User: Which surface does this binder cover on its target, bacterial ribose 5-phosphate isomerase B?

Target: MRDSNTSLPIAIGSDHAGFRYKTMVRSILEEMGLPYQDFGACSEQSVDYPVFAAAVAEAVATGKCRCGILVCGTGIGMSIAANKVPGVRAALCGDTYSARVSRQHNDANVLALPQRVIGEEVAREVVEVWLTTPFSGEERHVRRLDEIREIERRFSKQPPSTDTSNSKGEAPEDTG

Starting binder, a 72-residue minibinder: GRRRRRQRRELREIDEQSDEHERKLRKYYARKRRKAAAAGDKARIKELDKQYAPLLAWLRALRRYLRRAVLQ

A model of the two together, with the target as the first chain:
């Protein structure tokens, strides 16, 4: 995690399918005395998970939160959506080995937890290991992270111009 | 004056919250450490100490950051 991670709380979020384990993560952080900010969802009512992934990822990418923890059923969609935010490296971890490696090698700054895949005790261990494992700083891993950032820069171009609109039903995207 | 009193109050609130965070963290790891010690699990004790240190450092850095923001 970055030195500017002195800046603050752990961001947490979930969709409806991850709501129960998000509540467990909150309890873990409260027991540990670690500051956090909960970005939702606020209930088990069905919601669109990318909204919550983006909120957590943006807080991490802008340095408003130290790191993020996202919970959903499998964790797959949350990790995909969070990884669309530049500067975010979201890692889906279902075990402590993956949690440790995602930190040591990949400097992951968002953890995705799969509520339907792992038990609560394993999830607690994953969170504890992930939060406490530093990035190794080894040159080969730094180099590979630079290569990932280069991929991000090369392919973070705007979508094609709106003057070729294939979109339906909404107001023109101000293609004037 | 009034600005100084507001800053002193804010610093006290930050310090009190930070002390509470550190107390909870110490208690959490002390409990786990006692359980590992009772089991004779030296490897677990070492792991717990490795987990505790960076979190304590983070809470202390957060205190410094928040205090600095008040003093600007």

Advisor: The binder's first helix lies against target Glu31 to Pro35 and Glu128. Its second crosses Thr132, Leu34, Pro35 and Arg66, reaching Ser7 to Ile10. The patch mixes nonpolar side chains with acidic ones. All structures and binding changes here are computed, not measured.

User: Suppose the binder takes glutamine 51 to arginine, tryptophan 58 to tyrosine and leucine 62 to alanine. What happens to binding?

Advisor: It likely improves, and this becomes the working design. Arg51 keeps glutamine's contact with target Thr132 and adds salt bridges to Glu125 and Glu128. Tyr58 gives up Ile10 but still touches Leu34, Pro35 and Arg66, and hydrogen-bonds to the Leu8 backbone. Ala62 keeps Ser7 and loses Pro35, as binder Leu59 also does, while binder Arg44 gains a salt bridge to Glu125. The new polar bonds plausibly help, though no mutation is isolated.

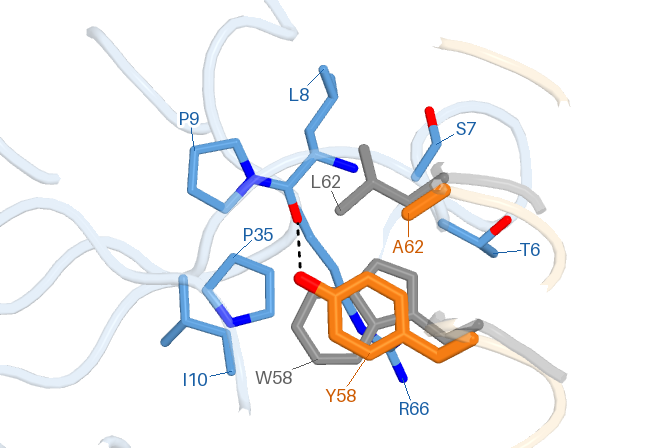
Tryptophan 58 to tyrosine and leucine 62 to alanine near target Ser7, Leu8, Pro35 and Arg66, with old side chains gray, new ones orange and target residues blue. Here and below, any dashes link polar atoms that lie close in one sampled model; the text counts only contacts that most of the models share.

User: Do lysine 32 to isoleucine, glutamate 47 to lysine and alanine 61 to phenylalanine make a better binder?

Advisor: No, a far worse one is predicted, with no reliable pose. In the working design, Lys32 and Ala61 only graze target Glu128 and Thr6, while Glu47 forms a salt bridge with Arg100. Lysine there may turn attraction into repulsion.

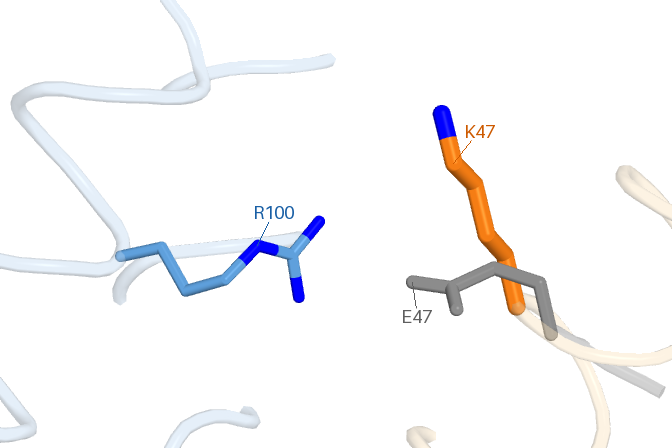
Glutamate 47 to lysine beside target Arg100, overlaid on the earlier pose.

User: Does affinity improve with arginine 51 to alanine and alanine 61 to isoleucine?

Advisor: No, predicted affinity drops sharply, and the binder has no dependable placement. Alanine cannot replace Arg51's salt bridges to target Glu125 and Glu128 or its packing against Thr132. That is a plausible cause, although isoleucine also adds bulk near Thr6.

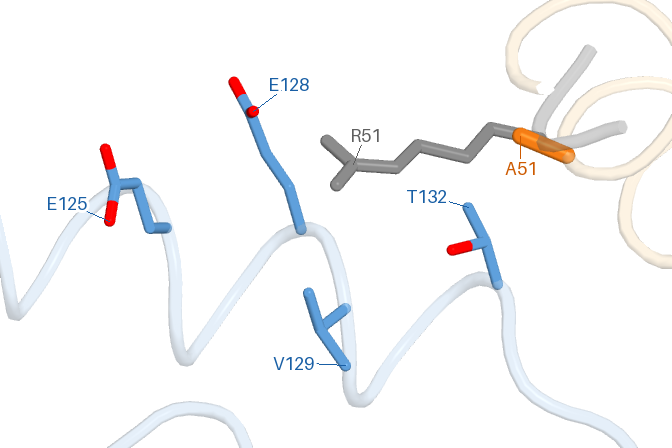
Arginine 51 to alanine among target Glu125, Glu128, Val129 and Thr132.

User: Are leucine 25 to aspartate and leucine 55 to asparagine likely to harm binding?

Advisor: Yes, likely very harmful, and the modelled pose changes. Leu25 rests on target Met32, and Leu55 on Leu34 and Thr132. Asp25 has no lasting contact, while Asn55 hydrogen-bonds to Arg66. Polar groups shed water reluctantly, so they probably suit this greasy patch poorly.

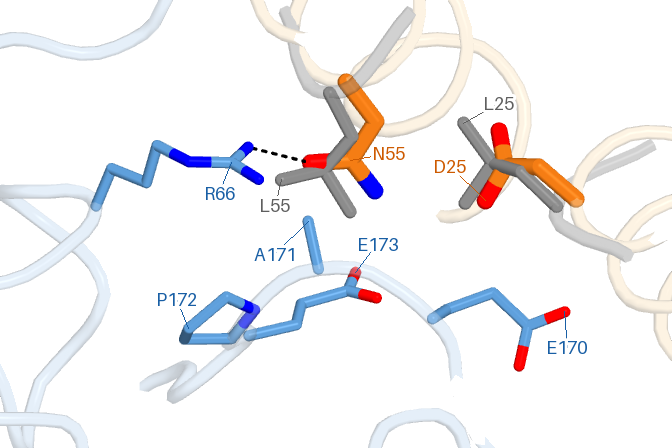
Leucine 55 to asparagine and leucine 25 to aspartate with target Arg66 and Glu170 to Glu173, the old binder overlaid on the new pose.

User: What would leucine 25 to valine and leucine 59 to proline do?

Advisor: Binding would probably weaken greatly, with no convincing pose. The leucines touch target Met32 and Leu34, respectively. Valine has less reach, and proline lacks the backbone hydrogen a helix needs, so it may distort the second helix.

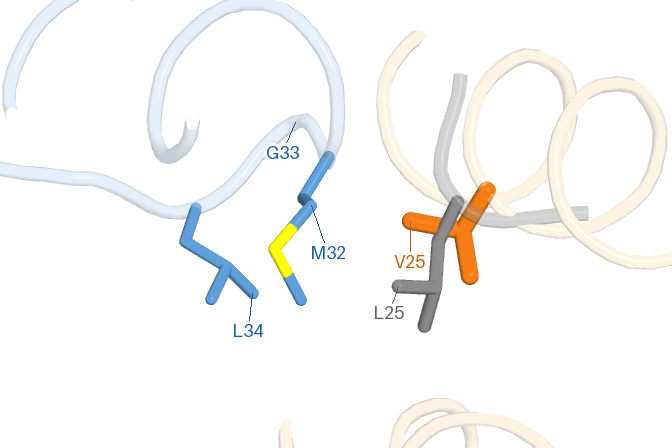
Leucine 25 to valine near target Met32, Gly33 and Leu34, overlaid on the earlier pose.

User: Is the binder better with leucine 25 to methionine, tyrosine 28 to glutamate and alanine 61 to aspartate?

Advisor: No, it is predicted to be much worse, and its placement is uncertain. Tyr28 lies against target Glu31, Met32 and Glu128 and hydrogen-bonds to Glu128. Glutamate removes the ring and would put negative charge between two acids. Methionine beside Met32 and aspartate near Thr6 may share the blame.

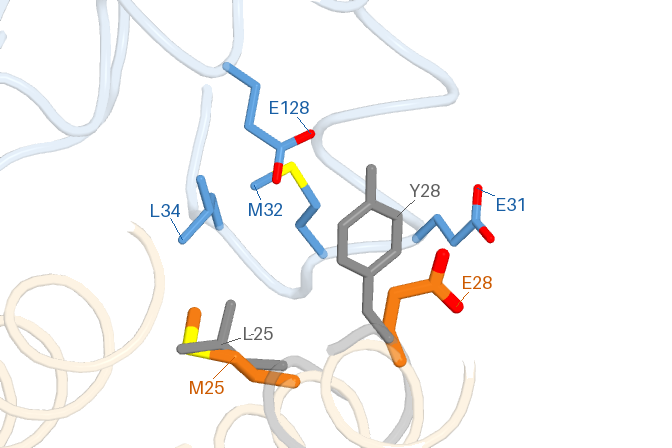
Tyrosine 28 to glutamate and leucine 25 to methionine near target Glu31, Met32, Leu34 and Glu128, overlaid on the earlier pose.

User: Can you tell me whether tyrosine 29 to glutamine and glutamate 47 to tyrosine improve affinity?

Advisor: Computed affinity falls steeply, and no trustworthy pose emerges. Tyr29 touches target Met32 and Glu128 and hydrogen-bonds to the latter. Glutamine can donate a hydrogen bond but is shorter and lacks the ring, while Tyr47 has no charge to pair with Arg100. Either loss could matter.

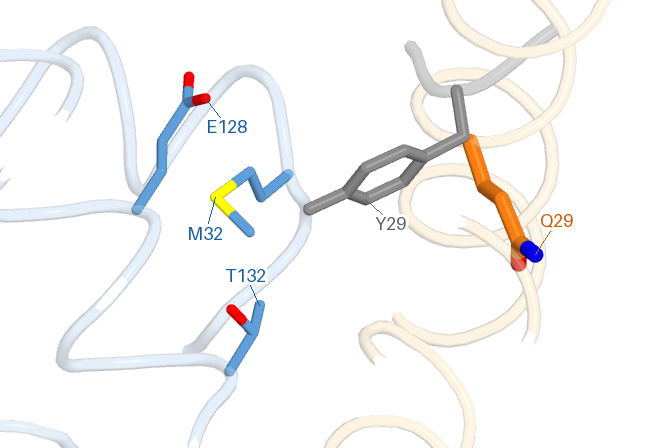
Tyrosine 29 to glutamine near target Met32, Glu128 and Thr132.

User: Are tyrosine 28 to leucine and glutamate 47 to serine likely to be harmful?

Advisor: Yes, severely so in the prediction, which settles on no clear pose. Leucine might still cover target Met32 but cannot hydrogen-bond to Glu128, and serine cannot form the Arg100 salt bridge. Their separate effects are unknown.

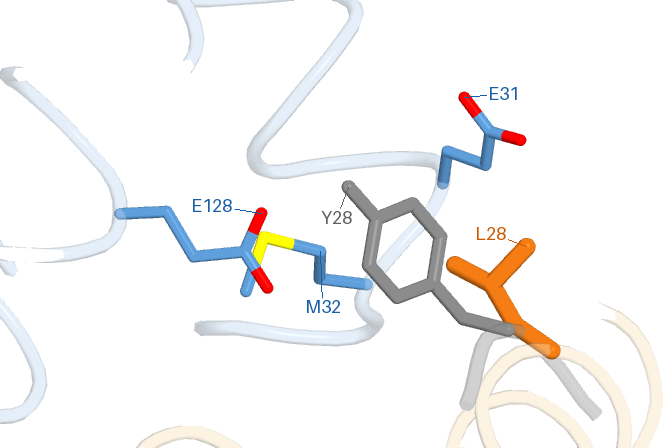
Tyrosine 28 to leucine near target Glu31, Met32 and Glu128, overlaid on the earlier pose.

User: Suppose we introduce arginine 26 to histidine and tyrosine 29 to phenylalanine. What happens?

Advisor: Binding probably weakens. Position 26 has no consistent target contact either way. Phe29 stays on target Met32 but loses both the packing and the hydrogen bond with Glu128, and binder Arg44 and Arg51 lose their bridges to Glu125. This suggests that the tyrosine hydroxyl helps hold the binder against the acidic helix.

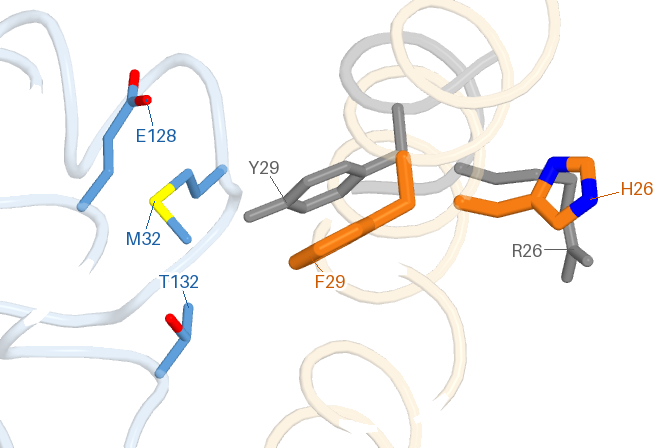
Tyrosine 29 to phenylalanine and arginine 26 to histidine, with target Met32, Glu128 and Thr132.

User: Do tyrosine 28 to phenylalanine, leucine 55 to valine and alanine 61 to serine make a better binder?

Advisor: No, the predicted binder is far worse. Phe28 keeps the ring's packing but not the hydrogen bond to target Glu128. Val55 keeps Thr132 but loses Leu34, and Ser61 no longer brushes Thr6. Binder Tyr29 leaves Met32, and both Glu125 salt bridges vanish. New contacts from binder Arg51 to Val129 and Thr132, and from binder Pro54 to Pro134, apparently fail to compensate.

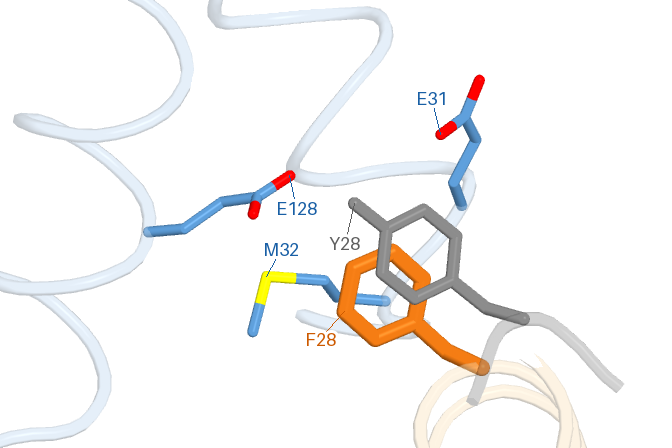
Tyrosine 28 to phenylalanine beside target Glu31, Met32 and Glu128.

User: Would affinity rise with glutamate 47 to histidine and alanine 62 to valine?

Advisor: No, it is expected to drop heavily, with no secure pose. Histidine removes the negative charge facing target Arg100. Ala62 touches Ser7, and valine, branched close to the backbone, may suit that helical position less well.

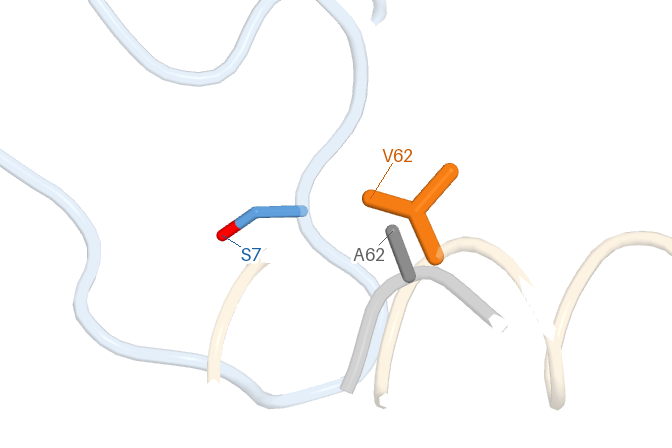
Alanine 62 to valine beside target Ser7.

User: Is harm likely from arginine 31 to leucine, arginine 44 to phenylalanine and glutamate 47 to lysine?

Advisor: Yes, great harm is predicted, and the pose is unresolved. The original residues form salt bridges with target Glu31, Glu125 and Arg100, respectively. Removing two charges and reversing the other probably spoils the electrostatic match.

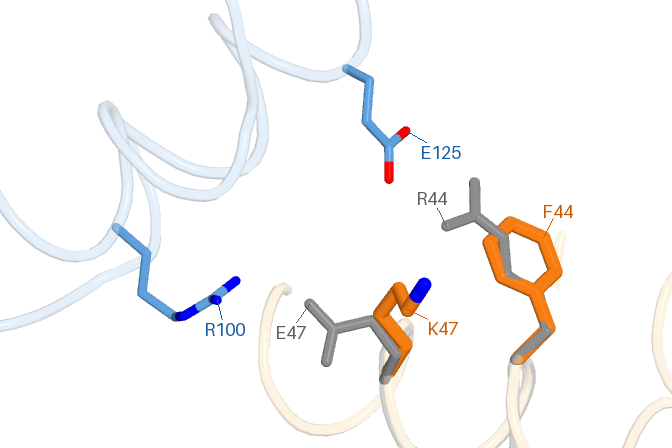
Arginine 44 to phenylalanine and glutamate 47 to lysine near target Glu125 and Arg100.

User: Suppose histidine 21 to asparagine and lysine 50 to arginine are introduced. How does binding respond?

Advisor: It likely improves, and both mutations join the working design. Asn21 still touches target Gly33 but loses histidine's hydrogen bond to its backbone. Lys50 has no regular contact, whereas Arg50 hydrogen-bonds to Thr132, including its backbone. Arginine's several donor groups may explain the gain, despite the like charge of nearby target Arg100.

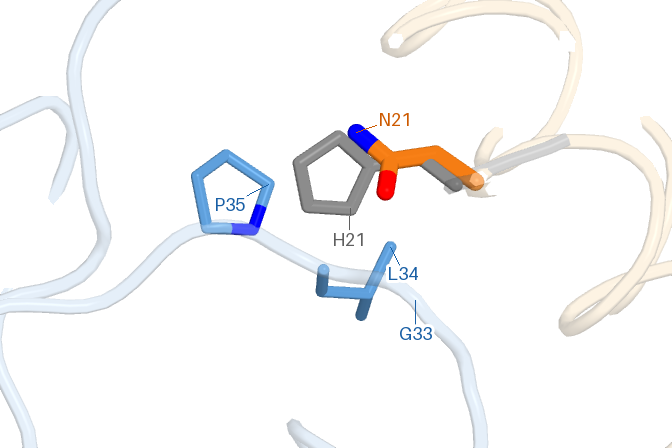
Histidine 21 to asparagine near target Gly33, Leu34 and Pro35.

User: Do glutamine 17 to aspartate and alanine 62 to tyrosine make it a better binder?

Advisor: Yes, in the prediction they do, and the working design keeps both. Position 17 makes no stable target contact before or after. Tyr62 trades alanine's contact with target Ser7 for Pro35, while binder Ala61 picks up Ser7 and binder Tyr65 picks up Leu8. Aromatic rings pack well against proline, making Tyr62 the likelier contributor.

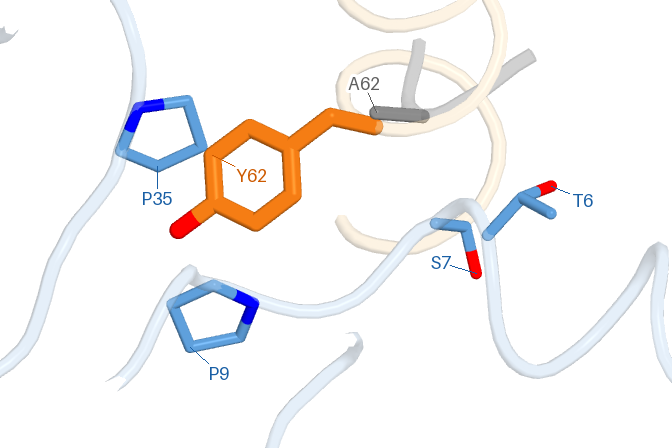
Alanine 62 to tyrosine near target Thr6, Ser7, Pro9 and Pro35.

User: Is affinity improved by leucine 25 to valine and arginine 44 to lysine?

Advisor: No, modelled affinity falls a long way. Val25 only skims target Met32 and Leu34, where leucine sits against Met32. Lys44 keeps the charge but loses the Glu125 salt bridge. Binder Tyr29 loses Met32 and its Glu128 hydrogen bond, and Arg50 loses the Thr132 backbone, although Arg51 gains a hydrogen bond to Thr132. Reach and shape seem to matter even in conservative swaps.

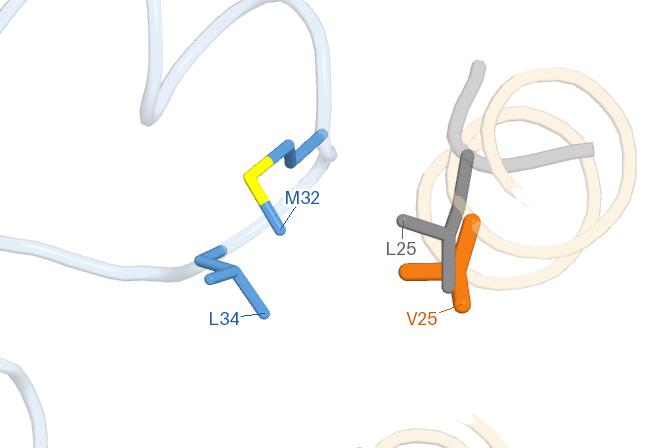
Leucine 25 to valine beside target Met32 and Leu34.

User: Which design is best overall?

Advisor: The one carrying Asp17, Asn21, Arg50, Arg51, Tyr58 and Tyr62. It is predicted to bind far better than the start, with a confidently modelled interface.

Final binder: GRRRRRQRRELREIDEDSDENERKLRKYYARKRRKAAAAGDKARIKELDRRYAPLLAYLRAYRRYLRRAVLQ

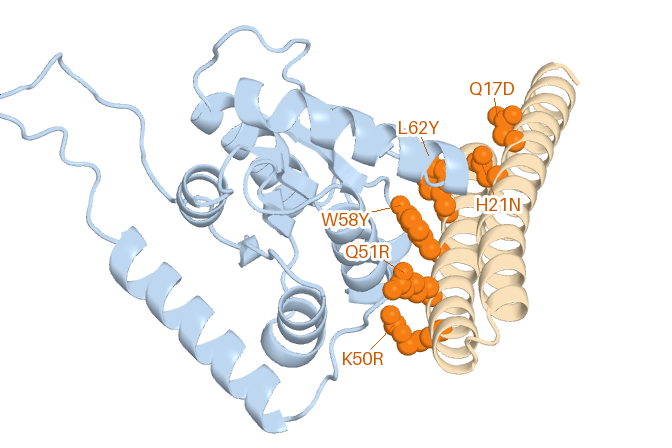
The whole final complex, with the target pale blue, the binder pale orange and side chains that differ from the start as orange spheres.

User: What does this target want from a binder?

Advisor: The predictions favor binder leucines at 25, 55 and 59 over target Met32 and Leu34, and tyrosines at 28 and 29 that both cover Met32 and hydrogen-bond to Glu128. They favor positive charge toward target Glu125 and Glu128, from binder Arg44, Arg51 and Lys32, with Arg50 bonding to Thr132. Binder Tyr58, Tyr62 and Tyr65 cover target Pro35 and the stretch around Ser7 and Leu8.

They disfavor shortening those leucines or making them polar, removing the hydroxyls at 28 and 29, stripping the charges and putting proline at 59. Binder Glu47 and Ala61 also seem best kept, since every design replacing either fares far worse, although Glu47's salt bridge is not among the final contacts. Mutations always come in groups here, so each single-position preference is an inference.